Substitutions in a minibinder against a 3-hydroxyacyl-CoA dehydrogenase family protein

The site on this alphaproteobacterial 3-hydroxyacyl-CoA dehydrogenase family protein posed a problem of mixed chemistry. Its helices presented leucines and isoleucines close to arginines and lysines, with a polar loop at one side. A binder had to cover the hydrocarbon surface while leaving the charged and polar groups either paired or open to water. All structures and outcomes described here were computed, and none was confirmed by experiment.

Target sequence: MATAPEIDAAIIHGLALRLPILGVFAKADFTGLALSQAILSNKSYAPPPVRGRSDVLDKLVADGRTGVLAGAGYYDWPQEPAALFEARDRRLIALKQAMREIGTMAGLERDA

Starting binder, 72 residues: MSEARRVARGYIALVAAAPDRTEGQRSARENALGFLRDLLYKIDHGLIDDEERAIDIADEILLVYLFMKANN

Predicted starting complex, target first:
Amino acid sequence: MATAPEIDAAIIHGLALRLPILGVFAKADFTGLALSQAILSNKSYAPPPVRGRSDVLDKLVADGRTGVLAGAGYYDWPQEPAALFEARDRRLIALKQAMREIGTMAGLERDA
Amino acid sequence: MSEARRVARGYIALVAAAPDRTEGQRSARENALGFLRDLLYKIDHGLIDDEERAIDIADEILLVYLFMKANN
């Protein structure tokens, strides 16, 4: 059954690992702003719901500033995309190692 | 892909249990669940095989949901 430890593990190994390195907007640039825009436009299963929009996001996408792969999003990314992903991955690996050495007080791999 | 599956399942559990104080919050929650369940389906059926990419997608769904919830 999904429990507090399962939710905490998902946060620890997903979003929380990335936020200290990237924050919210650089992270969105690595993921791709077309996806951000698609989610915000709200394609739920239910009848037509309230739809969200961001004028800033819409302008970025319309201008071709769709993230790291396009060389620009919320930030400018003049480096080669492959080098940028490698640099992010190196930092993620280092942080994962630190987390393993320190341990966690929550989640599925907690050690007190 | 086991880490990505764990992340997607955990986010589904988190979002499914979240309260709705407005119609806008309920709509945002249902939207996020739709995207997350679709992602989990793709993971389970091998339609996405890059684990870091799958986690990136799950994270973005959650972040946009939190933004929508805060503003509705």
């Amino acid at each position: 059954m999904a429990t507090a430890p399962e939710i905490d593990a998902a946060i620890i190994h997903g979003l929380a690992l990335r936020l200290p390195i990237l924050g919210v907007f650089a992270k969105a640039d690595f993921t791709g702003l077309a996806l951000s825009q698609a989610i915000l436009s709200n394609k739920s299963y239910a009848p037509p719901p309230v739809r969200g929009r961001s004028d800033v996001l819409d302008k970025l996408v319309a201008d071709g500033r769709t993230g790291v792969l396009a060389g620009a999003g919320y930030y400018d990314w003049p480096q080669e995309p492959a080098a940028l992903f490698e640099a992010r991955d190196r930092r993620l690996i280092a942080l994962k190692q630190a987390m393993r050495e320190i341990g966690t007080m929550a989640g599925l791999e907690r050690d007190a | 892909m086991s880490e990505a599956r764990r992340v997607a399942r955990g986010y589904i559990a988190l979002v499914a249990a979240a309260p709705d104080r407005t119609e806008g919050q309920r709509s945002a929650r249902e939207n996020a669940l739709g995207f997350l369940r679709d992602l989990l389906y793709k993971i389970d059926h091998g339609l996405i095989d890059d684990e870091e990419r799958a986690i990136d997608i799950a994270d973005e769904i959650l972040l946009v949901y939190l933004f929508m919830k805060a503003n509705n």

The starting binder met the site with three helices. The first lay against the target's I7, A10, I11 and G14, and the second reached the target's I39 and the loop from N42 to Y45. The third directed acidic side chains toward the target's R18, K27, R88 and K96, and nonpolar ones toward its L15, L35, I39 and L40. Each candidate was made from, and compared with, the reference, meaning the best design up to that point. Substitutions always refer to the binder.

D59E, set against the reference, left a large advantage in predicted binding with the reference. The original aspartate, in the third helix, lay against the target's G14, L15 and K27, hydrogen bonded to the L15 backbone and formed salt bridges with R18 and K27. The glutamate candidate could not be placed reliably on the target. Since the charge was unchanged, the extra methylene was the likely difficulty, pushing the carboxylate beyond the space available.

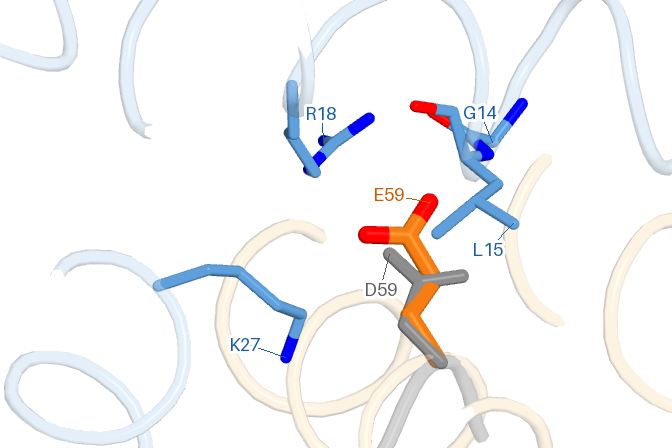
D59E beside target G14, L15, R18 and K27, with the old side chain gray, the new one orange and the target's residues blue. Throughout, dashed lines are the polar contacts of just the one model drawn; a bond that most other predictions lack is treated as absent in the text.

Predicted affinity after S27I/E30K/L63V stood about level with that of the reference, which was retained. In the second helix, isoleucine 27 gave up the serine's hydrogen bond to target N42 and rested on target V50 instead. Position 30 went from grazing target A46 to having no consistent partner, while valine 63, in the third helix, still touched target L15. Elsewhere, binder Y11 gained a hydrogen bond to the target's A10 backbone and binder D59 lost its salt bridge to K27. Small gains and losses may have cancelled.

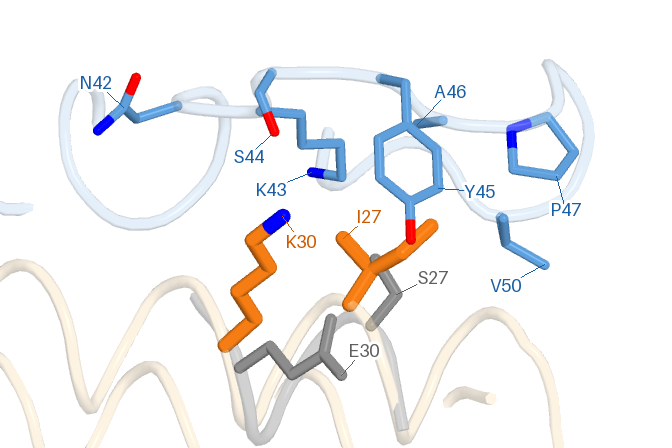
S27I and E30K with the target's N42 to P47 stretch and V50.

D59W appeared to hurt predicted binding severely. The model found no dependable arrangement for the complex. Tryptophan removed the charge that had paired with target R18 and K27 and put a rigid double ring where a short side chain had met G14 and L15. Crowding was a plausible cause, given that even glutamate had been poorly accommodated.

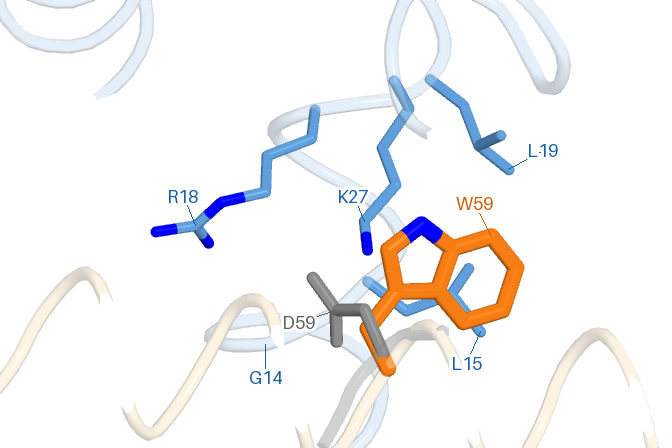
D59W among target G14, L15, R18, L19 and K27.

With Y11F/S27N/N31Q, the predicted advantage went to the reference. Phenylalanine 11, in the first helix, still covered target A10 and I11 but lacked the hydroxyl that had bonded to the L15 backbone. Asparagine 27 traded the hydrogen bond to target N42 for contact with V50. Glutamine 31 kept its bond to the target's I39 backbone and made one to N42, but no longer touched S44. Binder D56 also lost its links to target R18 and K27. The decline could not be assigned to any one substitution.

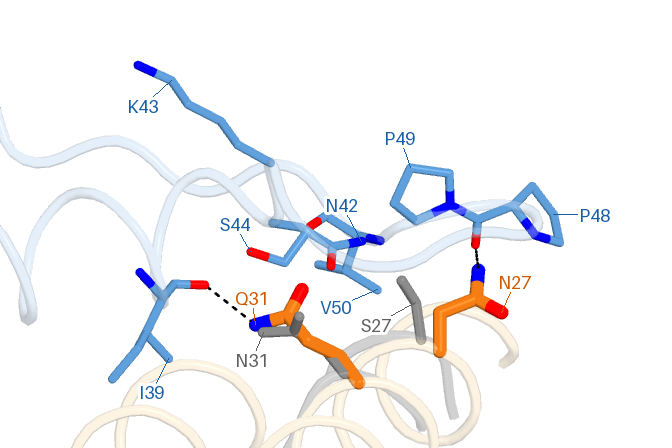
N31Q and S27N near target I39, N42, K43, S44 and V50.

After D59L, predicted affinity fell below that of the reference. Leucine might have suited the neighboring target L15, but it could replace neither the aspartate's salt bridges nor its hydrogen bond, and no trustworthy complex emerged. The loss was smaller than with glutamate or tryptophan. All three were larger than aspartate, which suggested limited room, although lost polar contacts may also have mattered here.

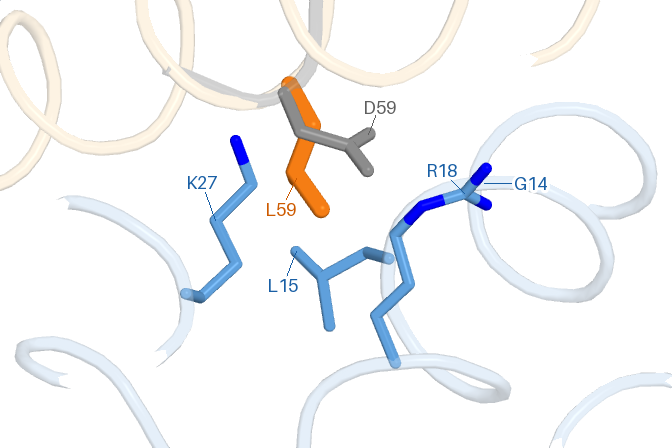
D59L facing target G14, L15, R18 and K27.

L62K seemed to weaken binding in the prediction. This third-helix leucine had only brushed target I11 and L15, and the lysine candidate had no well-defined position on the target. So little direct contact hardly explained the result. The leucine may have supported the binder's own fold, or a positive charge may have been unwelcome beside those nonpolar residues.

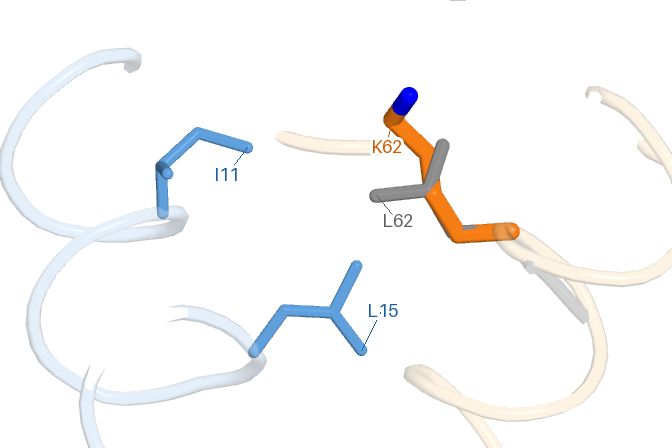
L62K next to target I11 and L15.

V64T and the reference were roughly tied in predicted binding, so valine stayed. Threonine has nearly the same shape, with a hydroxyl in place of one methyl group, and it maintained the third helix's contact with target I39 and L40. Binder D56 lost its salt bridge to target R18, and binder D59 its contact with G14, at no evident cost. The position apparently tolerated some polarity when its shape was preserved.

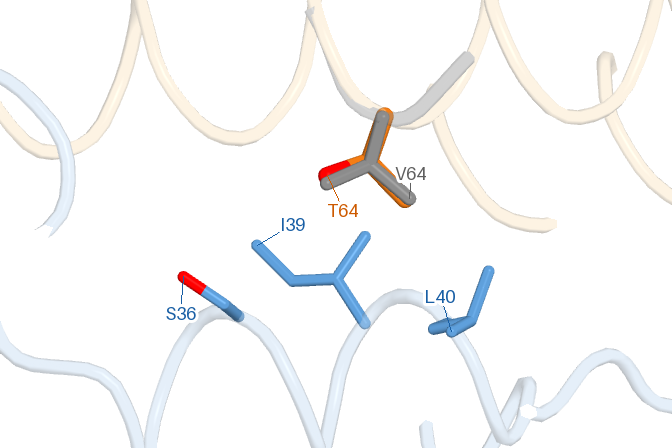
V64T with target S36, I39 and L40.

Predicted affinity after L14E/D38H/D59Q stood far below that of the reference. In the first helix, a charged glutamate replaced the leucine that had covered target I7. Position 38, in the second helix, had had no regular partner, and glutamine 59 was both longer than aspartate and unable to form its salt bridges. The complex was too uncertain to read. Either L14E or D59Q was a reasonable suspect, but their effects were not separated.

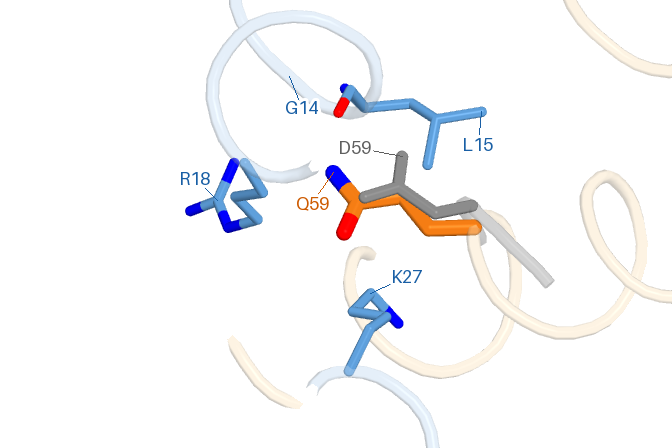
D59Q alongside target G14, L15, R18 and K27.

A13V/F35T/L63V looked very damaging to predicted binding. Valine added branching where the first helix's alanine met target I7, threonine removed the second helix's aromatic ring from target I39, and valine 63 shortened a side chain that lay on target L15. No credible binding geometry was obtained. L63V had already appeared in a roughly neutral candidate, so suspicion fell more on the other two substitutions, without distinguishing between them.

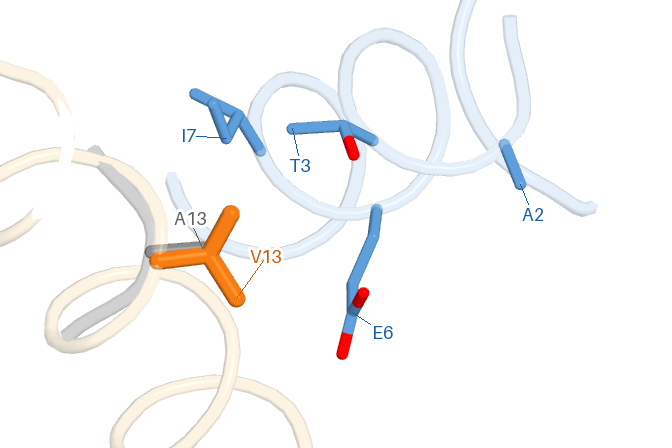
A13V near target A2, T3, E6 and I7.

For I57Q, the advantage in predicted binding went to the candidate, which became the reference. Glutamine, in the third helix, continued to lie against target L35, and binder F35 now reached that leucine too. Binder R53 lost its hydrogen bond to the target's T31 backbone, and binder D56 its salt bridge to R18, so the contacts only partly explained the gain. An unbranched side chain may have let the helices settle more closely around target L35 while its amide remained in water.

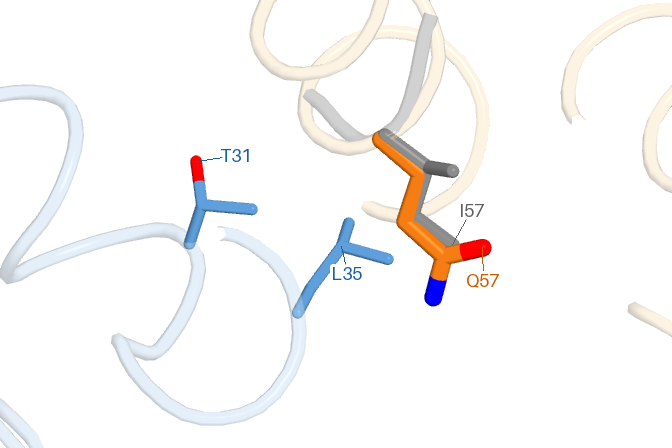
I57Q beside target T31 and L35.

A13I/E60I/L62R brought predicted affinity far below that of the new reference. Glutamate 60, in the third helix, had lain across target T31, L35 and S36 and hydrogen bonded to S36, which isoleucine could not do. The candidate also enlarged the alanine facing target I7 and placed a positive charge at position 62, as the unfavorable L62K had. With the complex unresolved, each change remained a possible cause.

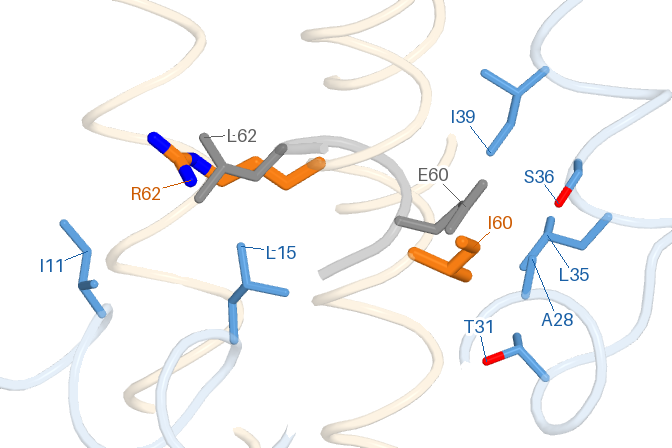
E60I and L62R with target I11, L15, A28, T31, L35, S36 and I39.

F35D appeared to impair predicted binding greatly. The phenylalanine had covered a nonpolar patch formed by target L35, A38 and I39. Aspartate abandoned all three and hydrogen bonded to target N42. Binder S27 and N31 lost their hydrogen bonds to N42 and the I39 backbone, respectively, and binder D59 lost its salt bridge to R18. This single substitution suggested that the ring held the second helix in place, a job that one polar contact could not take over.

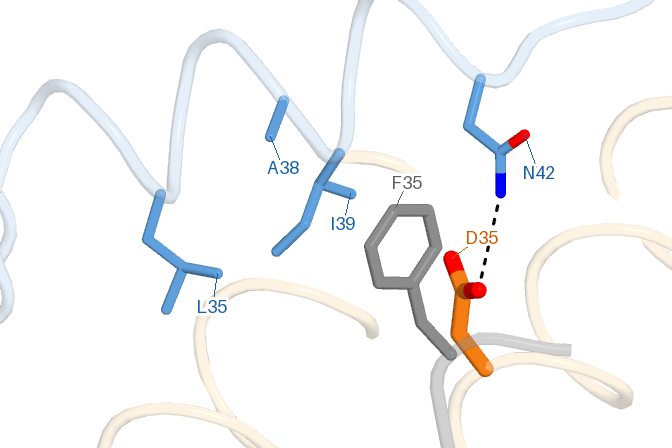
F35D by target L35, A38, I39 and N42.

Between N31Q and the reference, predicted binding favored the reference. Like asparagine, glutamine bonded to the target's I39 backbone and touched N42. Around it, however, binder S27 lost its bond to N42, and binder F35 lost contact with target L35 and A38. The longer side chain probably kept its own bond by displacing the second helix. N31Q could therefore have contributed to the earlier decline with Y11F/S27N/N31Q.

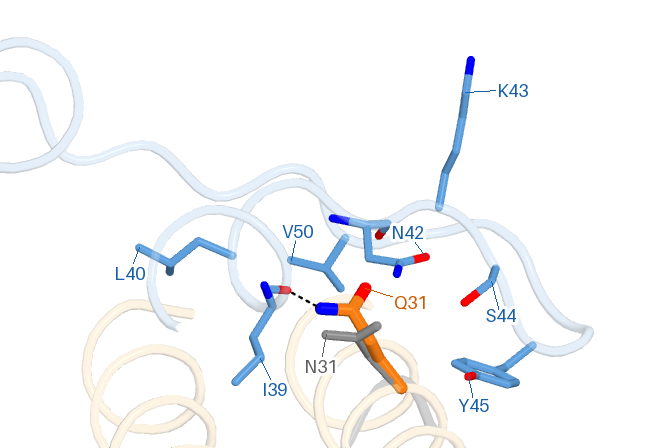
N31Q with target I39, L40, the N42 to Y45 loop and V50.

Predicted affinity after A18S/E51D/D59A stood above that of the reference, and all three substitutions were carried forward. Binder positions 18, in a loop, and 51, in the third helix, had no lasting target contact before or after. Alanine 59 kept only the contact with target L15, giving up the aspartate's salt bridges and hydrogen bond. Meanwhile, binder V7 and Y11 gained contacts with target A10, and the backbone of binder E52 bonded to target R18, although binder E60 left target L35.

A small residue at 59 may have allowed a better fit and spared the cost of stripping water from a carboxylate. That reading agreed with the poor showing of every larger side chain there, but D59A was not tested alone and the gain belonged to the set.

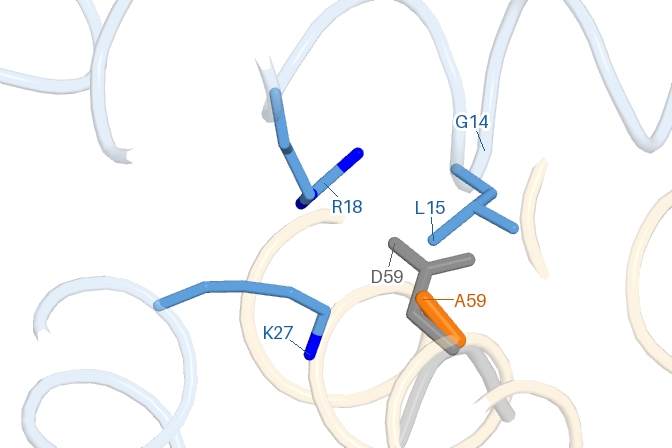
D59A against target G14, L15, R18 and K27.

R9V/F35L/D56W seemed to do great harm to predicted binding. In the reference, aspartate 56 of the third helix formed salt bridges with target R18 and R88 and lay against T31. Tryptophan replaced that charge with bulk, while leucine 35 offered less surface to target L35, A38 and I39. Arginine 9, in the first helix, had scarcely reached target A2. The model could not settle on a complex, and the loss of the paired aspartate was a likely but unproven contributor.

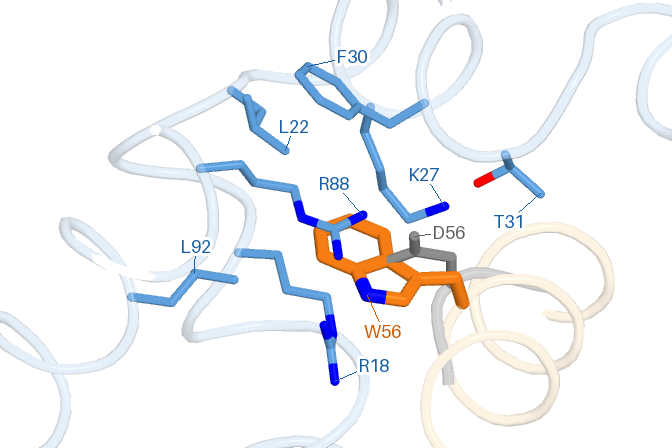
D56W among target R18, L22, K27, F30, T31, R88 and L92.

With F35Y/A59D/L63Y, the reference held a large advantage in predicted binding. Tyrosine 35 covered the same three target residues as phenylalanine. The restored aspartate 59 regained contact with target G14 and K27, the bond to the L15 backbone and the salt bridge to R18. Tyrosine 63 kept the leucine's contact with target V24 but lost L15. Binder E52 lost its backbone bond to R18, and binder R53 its contact with target F85. Added bulk at 59 and 63 may have disturbed the third helix, though neither was isolated, and the recovered polar contacts did not rescue the candidate.

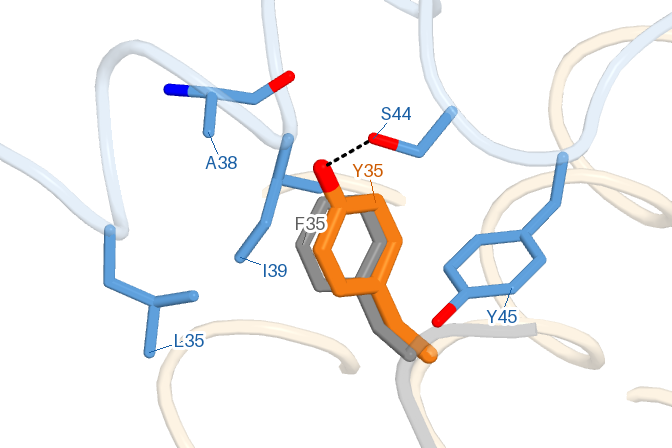
F35Y with target L35, A38, I39, S44 and Y45.

E23M lowered predicted affinity relative to the reference. Both glutamate and methionine made only glancing contact with target Y45, so the contacts offered no explanation. The position lay early in the second helix, where a negative charge can stabilize the helix itself, and that benefit may have been lost.

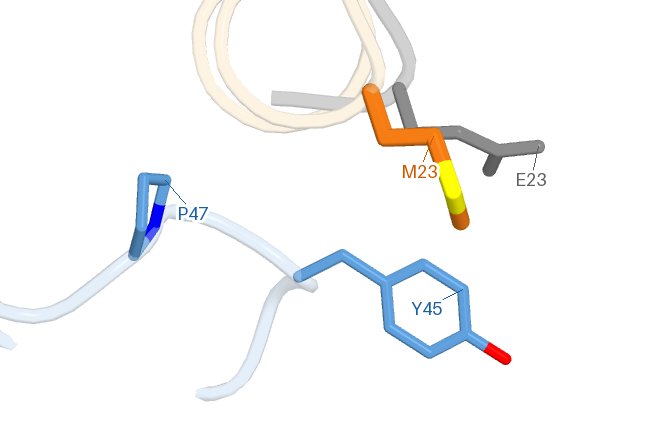
E23M near target Y45 and P47.

V64L appeared to help predicted binding and became the reference. Leucine retained the valine's contacts with target I39 and L40 and extended to S36. Binder E60 no longer packed against S36 but kept its hydrogen bond to it. Since the valine-sized threonine had changed little, extra reach was the likely benefit, perhaps aided by leucine's greater preference for helices.

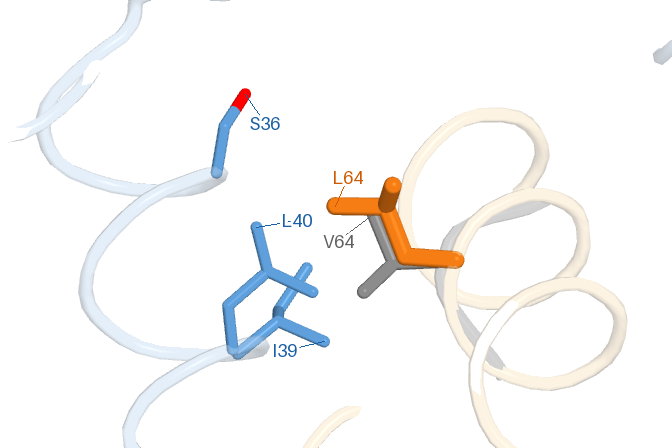
V64L beside target S36, I39 and L40.

The best design overall carried A18S/E51D/I57Q/D59A/V64L. Its predicted binding was far better than that of the starting binder, and its interface was modelled with confidence.

Final binder: MSEARRVARGYIALVAASPDRTEGQRSARENALGFLRDLLYKIDHGLIDDDERAIDQAAEILLLYLFMKANN

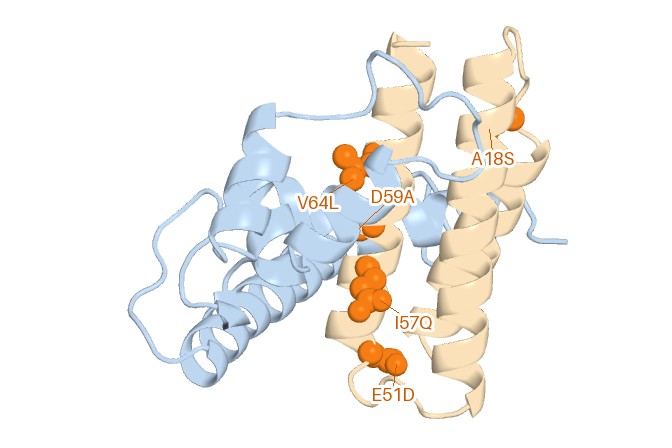
The whole final complex, with the target pale blue, the binder pale orange and the side chains that differ from the start shown as orange spheres.

The predictions favored close nonpolar coverage of the target's L35, A38, I39 and L40. On the binder, that meant phenylalanine at 35 and leucine at 64, accompanied by I61, F67 and M68, with glutamine preferred to isoleucine at 57. Beside the target's G14 and L15, the favored design had a small alanine at 59, and its Y11 and L14 covered the target's A10, I11 and I7.

Polar contacts surrounded that coverage. Binder N31 was the preferred length for bonding to the target's I39 backbone, and binder S27 engaged the adjacent loop. Acidic binder residues met the target's positive charges, E52 with R18 and K96, D56 with R18 and R88, and E60 with K27, although their individual contributions were not established. The predictions argued against anything larger than aspartate at 59, aspartate at 35, glutamine at 31, positive charge at 62 and methionine at 23. Enlarging 13 and replacing the acids at 56 or 60 were disfavored only in combinations. Overall, the predictions appeared to reward side chains of the right size more than additional salt bridges.